Scientist: An aspartate sits beside a stretch of hydrophobic side chains at this site. The target is a polymerase nucleotidyl transferase domain-containing protein from Alphaproteobacteria, and the design is a 91-residue minibinder.

The target sequence is: MGLVAQNLGGRVVSSALFPELSTLLGRIQETYRPVDIILYGSRARGEATAQSDWDLKVIVDDNAPDDVLSPMLGWTIQEGTGVHADVSCARLSDFQADMMVANSAASHIVGDGLVLLVD

The starting binder is: SELTMKAILKAGGATVILTIIQEGDDVTITIDVDDDGDEYTEIIEAPSPEAAEELVKQFLEDNKESDNYDLLKGVLPRVQLYNAMYAVLAQ

Here is the predicted structure of the unmutated complex.
């Protein structure tokens, strides 16, 4: 069960567990300067097949410029990285508010997500 | 139950390792700074997430003249995020 981290003491896992993401995560760090990156969906739950997308939520500071919120940036950033990824972005305060809403996308992301510790 | 969250923040030759341990309402935040081999640690213990956030704000105010301030600023949004995630996960 190599891709689902039921780790001791928390929900933070090393990005080294997902070497396929190395190029994409480097681009995300440079482009978004995120607070955190959360892997969710089937890859986080250990239910993925080789054909599964990588679902990534990028949390940015509330003062991040509006252009990092563009879905177009999320689409473009994953091109040529060797994976097909759904990269979406949210400001910290918006994500916090949304995660408190029952059955919201944010609450599901928190429920099954893994915070990627990018070295 | 206990939740441990960790982040690594880097700029230039400096690294900050943030560790947050939350058990019930008790929050312990460890901020390990390595500035090109010059190491120090700040430990913040708080009886609630709200108190922890306020103590981090005070820590940042106390360090606003530090050469590492831009890096240390990154601690606060992560404390805010992780406190909120814990509230969801503890349900």

How do they meet?

Colleague: Every structure and effect I describe is a computed prediction, plausible but untested by experiment. The binder's second helix runs from that aspartate, target D36, across target F95, M99 and V110. Its first strand rests against target V12, V115 and L117. Each mutant is made from, and compared with, the best binder so far, the parent sequence.

Scientist: Should R78→I be avoided?

Colleague: Yes, predicted binding drops sharply. R78, in the second helix, hydrogen-bonds to the backbone of target P34 and V35. An isoleucine side chain cannot do that, which may be why the mutant has no reliable placement on the target.

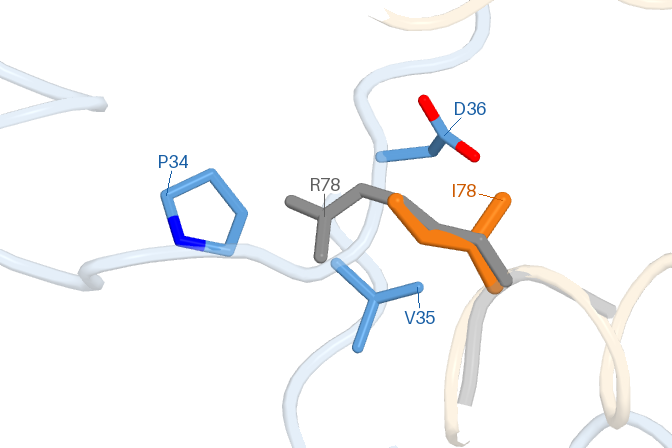
R78→I overlaid on the parent's pose near target P34, V35 and D36, with the old side chain gray, the new one orange and target residues blue. Throughout, dashed lines are the polar contacts of just the one model drawn; the text follows the consensus of the predictions, so the two can differ.

Scientist: L89→Q: keep or toss, binding-wise?

Colleague: Toss; modelled binding is far worse, and the docking becomes uncertain. Near the helix's end, L89 lies against target R11 and V110. A polar amide is probably a poor partner for valine and for arginine's hydrocarbon stem.

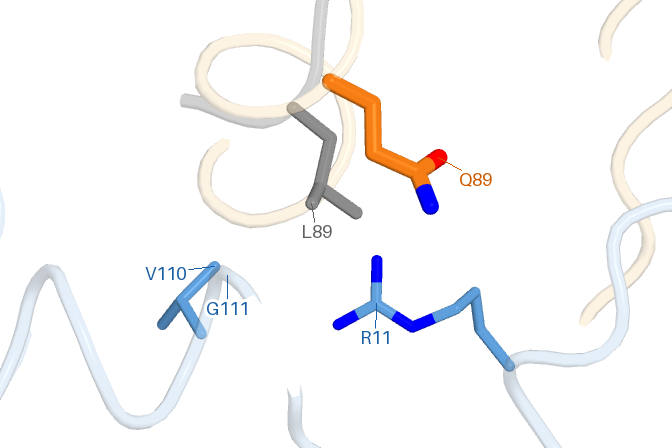
L89→Q beside target R11, V110 and G111.

Scientist: Following V88→W, how does the binder compare with the parent sequence?

Colleague: It is predicted to bind much worse. V88 nestles among target M99, M100 and V110. No dependable complex emerges with tryptophan, whose double ring may be too large there.

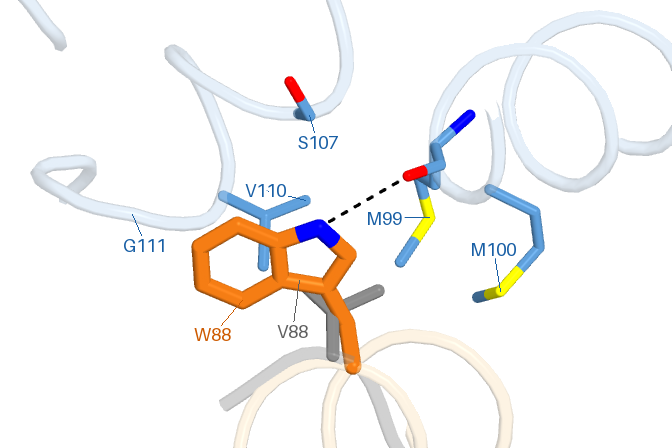
V88→W with target M99, M100 and V110.

Scientist: Could M5→F boost binding?

Colleague: No, it is expected to reduce binding greatly, leaving no clear binding mode. M5, in the first strand, touches target V12 and V115. Phenylalanine is also hydrophobic, so methionine's slim, flexible shape may matter.

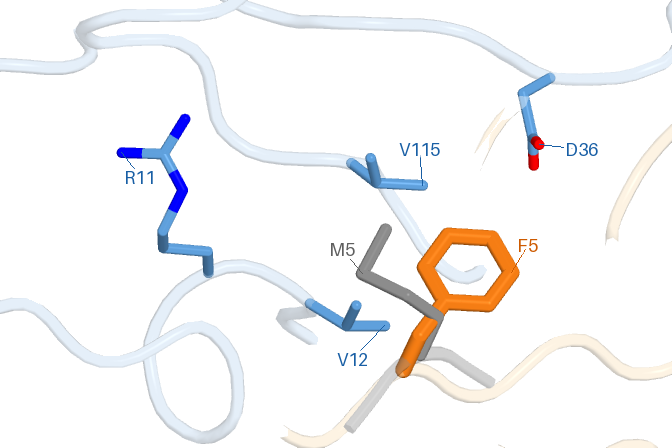
M5→F near target V12 and V115.

Scientist: Should A84→F be avoided?

Colleague: Yes, computed binding falls steeply. A84 sits where the helix meets target Q96 and M99. The mutant's placement is unresolved, but a ring replacing a methyl group could hold the surfaces apart.

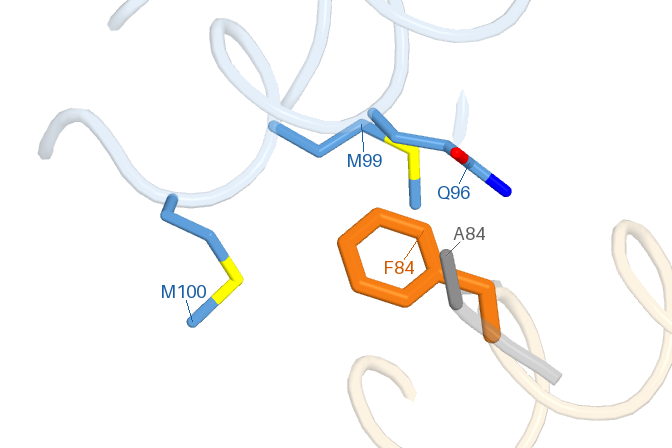
A84→F facing target Q96, M99 and M100.

Scientist: Keep or toss A87→F?

Colleague: Either; predicted binding is about the same, so the parent sequence stays. A87 only grazes target M100, while phenylalanine rests against it. This helix position seems to have room, but the added contact brings no clear benefit.

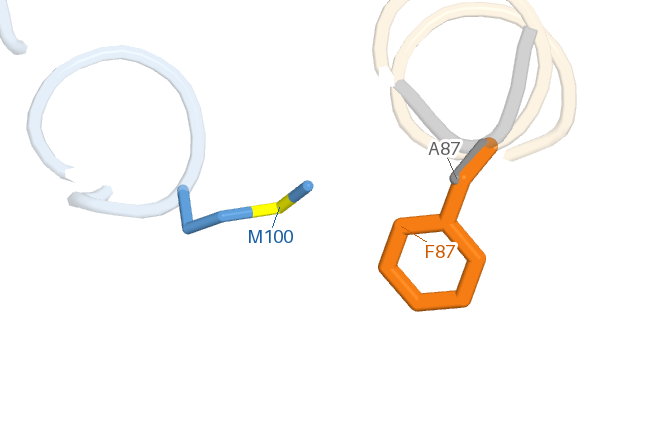
A87→F next to target M100.

Scientist: How does the binder compare after M5→E + A84→W?

Colleague: It binds far worse in the prediction, with no trustworthy arrangement. Glutamate brings charge to where M5 meets target V12 and V115, and tryptophan brings bulk toward target Q96 and M99. Either or both could be responsible.

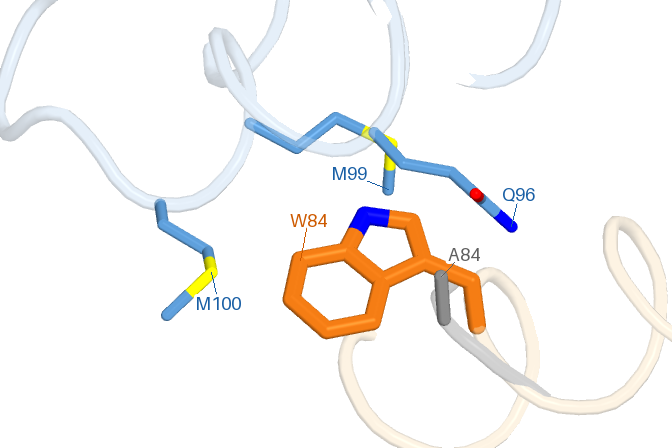
A84→W with target Q96, M99 and M100.

Scientist: Could A11→G strengthen binding?

Colleague: Yes, the predicted gain is large, and this mutant becomes the parent sequence. Neither alanine nor glycine at this first-strand position touches the target consistently, so its contacts don't explain the gain.

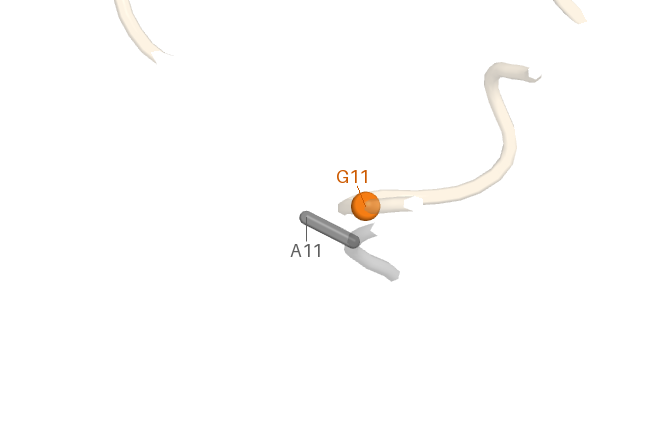
A11→G, with no target residue close enough to draw.

Scientist: Should Q22→F be avoided?

Colleague: No, it improves modelled binding and joins A11→G in the parent sequence. This second-strand position has no lasting target contact before or after, so any effect is presumably indirect.

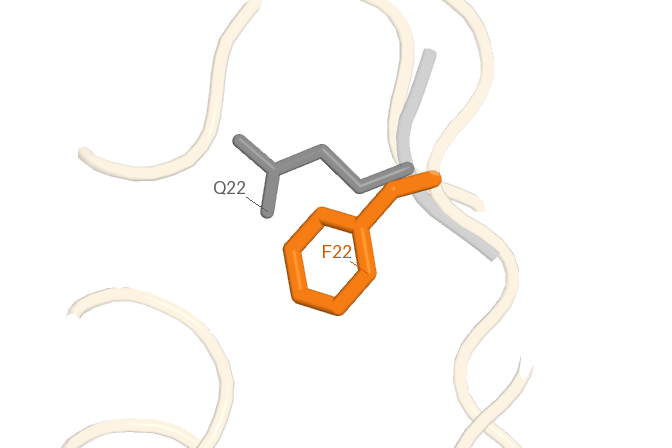
Q22→F, with no target residue within drawing range.

Scientist: P77→I + V88→Y: keep or toss?

Colleague: Toss; expected binding worsens. Isoleucine retains proline's contact with target V35. Tyrosine still touches target V110 and hydrogen-bonds to the backbone of target S107. Elsewhere, however, binder E2 loses the backbone hydrogen bonds it makes to target Q6 and L8 in the current parent, and binder L3 leaves target L8. The binder may shift to fit the new side chains, though neither substitution can be singled out.

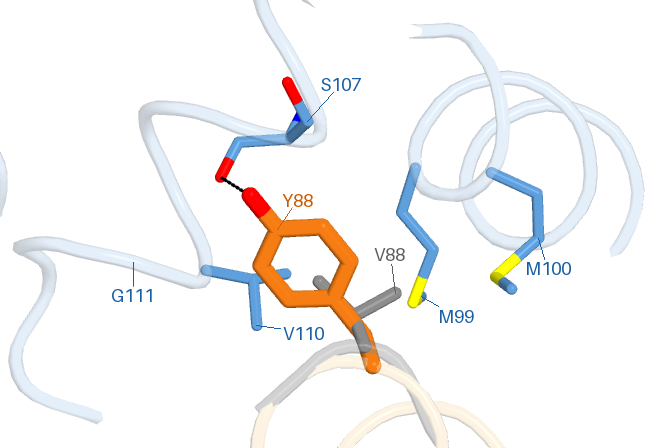
V88→Y near target M99, S107 and V110.

Scientist: Following I8→P + Q80→L, how does binding compare?

Colleague: It is predicted to be much weaker. Leucine keeps the helix's backbone hydrogen bond to target Q96 and adds contact with target L92, while binder R78 gains a salt bridge to target D36. But proline gives up I8's contacts with target L117 and D119, binder M5 leaves target V115, and binder E2 loses its backbone pairing. Proline lacks a backbone NH and may distort the strand, although this pair doesn't isolate its effect.

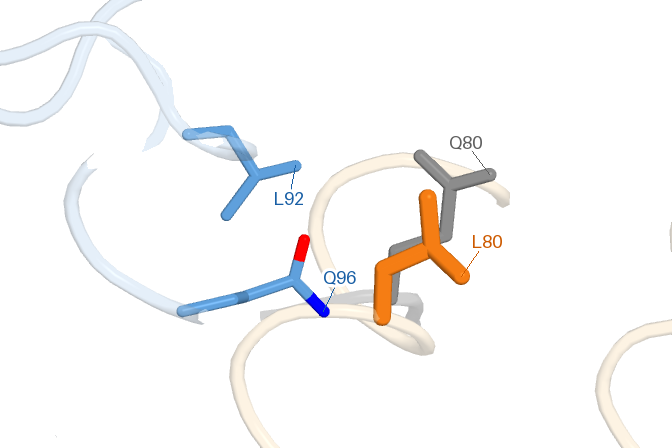
Q80→L beside target L92 and Q96.

Scientist: Could R78→M boost binding?

Colleague: No, computed binding declines sharply, without a convincing docked structure. Methionine is long and flexible, yet cannot replace arginine's hydrogen bonds to the backbone of target P34 and V35. Together with isoleucine, it suggests a need for a donor or positive charge here.

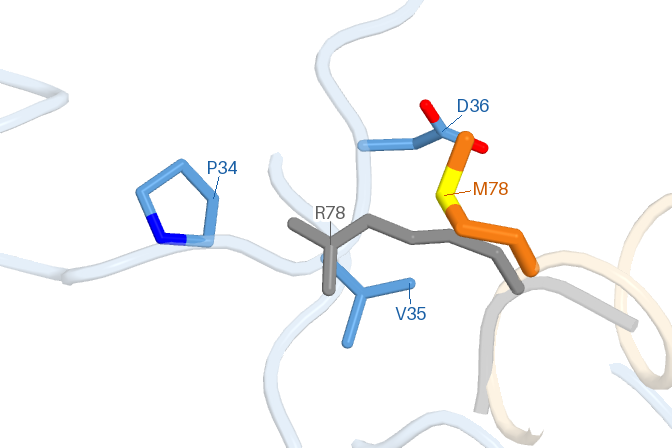
R78→M with target P34, V35 and D36.

Scientist: Should N68→V + R78→K be avoided?

Colleague: No, predicted binding improves, and both enter the parent sequence. Lysine keeps the hydrogen bond to the backbone of target V35, drops the one to target P34, and forms a salt bridge with target D36. Binder I8 also loses touch with target D119. The charge pairing plausibly helps, but the loop substitution at 68 may contribute too, despite making no steady contact.

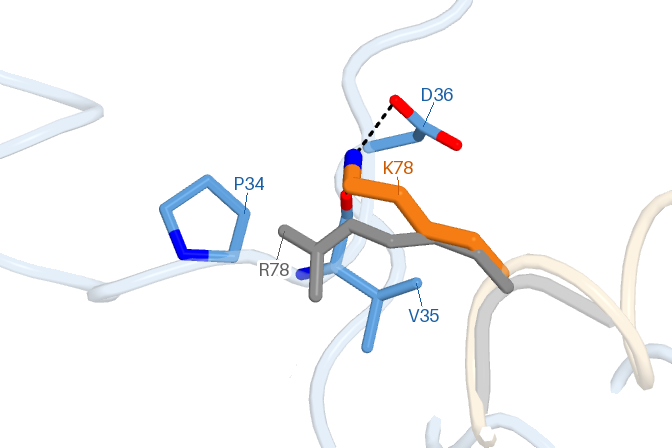
R78→K with target P34, V35 and D36.

Scientist: V88→G: keep or toss?

Colleague: Toss; modelled binding weakens. Glycine loses valine's contacts with target M99 and V110 and may loosen the helix. Given the tryptophan and tyrosine mutants, a modest hydrophobic side chain seems to fit best.

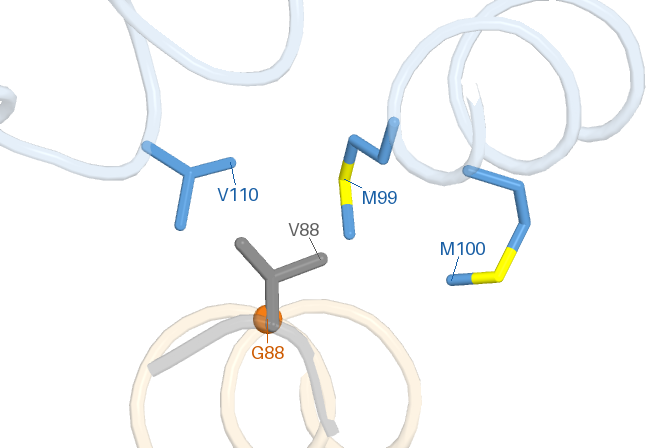
V88→G near target M99, M100 and V110.

Scientist: How does M85→Y compare with the parent sequence?

Colleague: It is expected to bind far worse. Tyrosine preserves this helix position's contacts with target V110 and V115 and reaches target M99, while binder K78 settles against target V35. However, binder L81 parts from target F95, and binder L3 from target R11. Accommodating the rigid ring may disturb packing elsewhere.

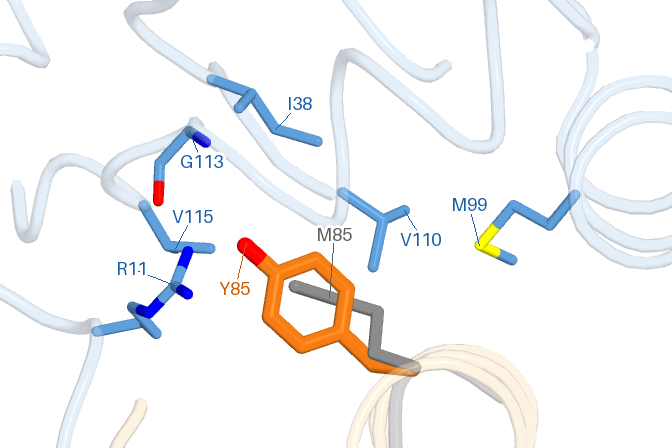
M85→Y among target M99, V110 and V115.

Scientist: Could Y82→G + L89→V tighten binding?

Colleague: No, the prediction is a large loss, with no settled position for the binder. Glycine removes the ring that leans on target D36 and the hydroxyl that can hydrogen-bond to it. Valine has less reach toward target R11 and V110. Their effects can't be separated.

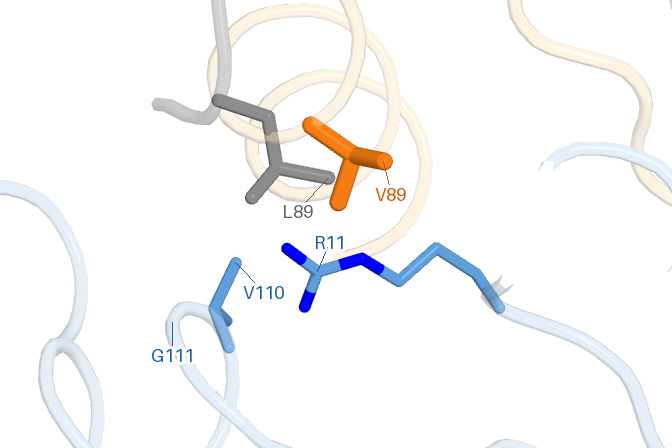
L89→V overlaid on the parent's pose near target R11, V110 and G111.

Scientist: Should K10→H be avoided?

Colleague: Not necessarily; it's about neutral for predicted binding, and the parent keeps lysine. On the first strand, a salt bridge to target D119 becomes a hydrogen bond, and binder I8 regains contact with that aspartate. These changes may roughly balance.

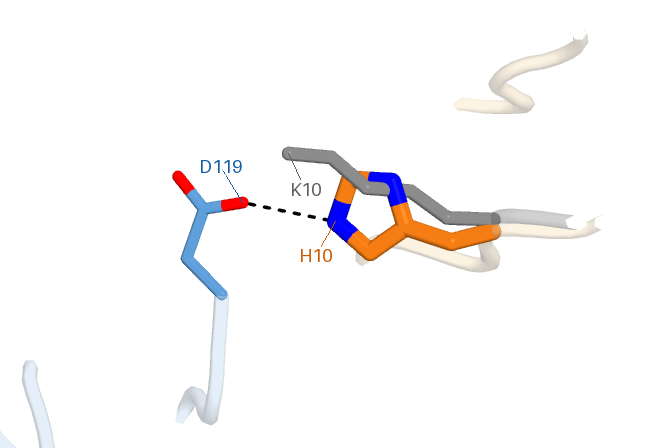
K10→H beside target D119.

Scientist: T4→E: keep or toss?

Colleague: Either; computed binding stays about level, so threonine remains. T4 brushes target G9 and V12, and glutamate brushes target N7 and V12. Binder M5 gains contact with target R11, but this first-strand side chain itself seems peripheral.

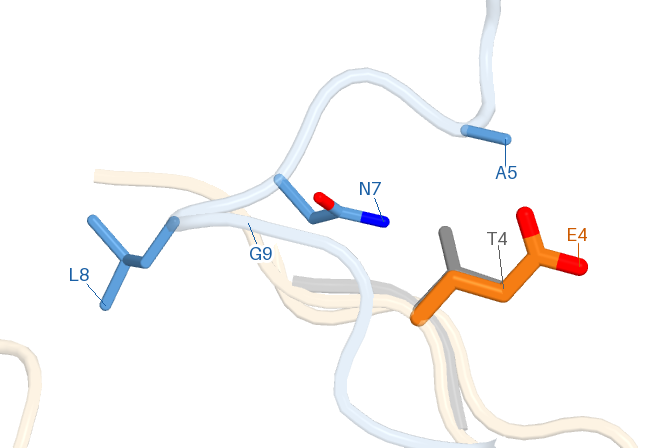
T4→E near target N7, L8 and G9.

Scientist: Which design comes out best overall?

Colleague: The one carrying A11→G + Q22→F + N68→V + R78→K. It is predicted to bind far better than the starting binder, with a confidently modelled interface.

Its sequence is: SELTMKAILKGGGATVILTIIFEGDDVTITIDVDDDGDEYTEIIEAPSPEAAEELVKQFLEDNKESDVYDLLKGVLPKVQLYNAMYAVLAQ

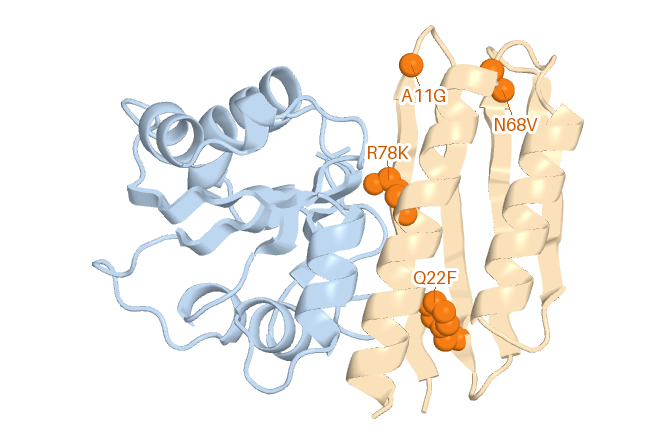
The whole final complex, with the target pale blue, the binder pale orange and side chains that differ from the start as orange spheres.

Scientist: So what does this target want from a binder?

Colleague: The predictions favor a polar anchor beside a closely fitted hydrophobic face. At the anchor, binder position 78 suits a positively charged hydrogen-bond donor, with lysine reaching target V35 and D36, and binder Y82 also engages that aspartate. Along the helix, they favor binder L81 against target L92 and F95, a small A84, a flexible M85, a compact V88 and a nonpolar L89, the last three gathered around target V110. On the binder's strand, M5 and I8 cover target V12, V115 and L117, while lysine or histidine at 10 partners target D119.

They also favor keeping binder G11 and F22, for reasons the contacts don't reveal. They argue against hydrophobic replacements at binder position 78, aromatic rings at 5, 84, 85 or 88, glycine at 88 and glutamine at 89. Extra local contact seems a poor trade when the rest of the interface loosens.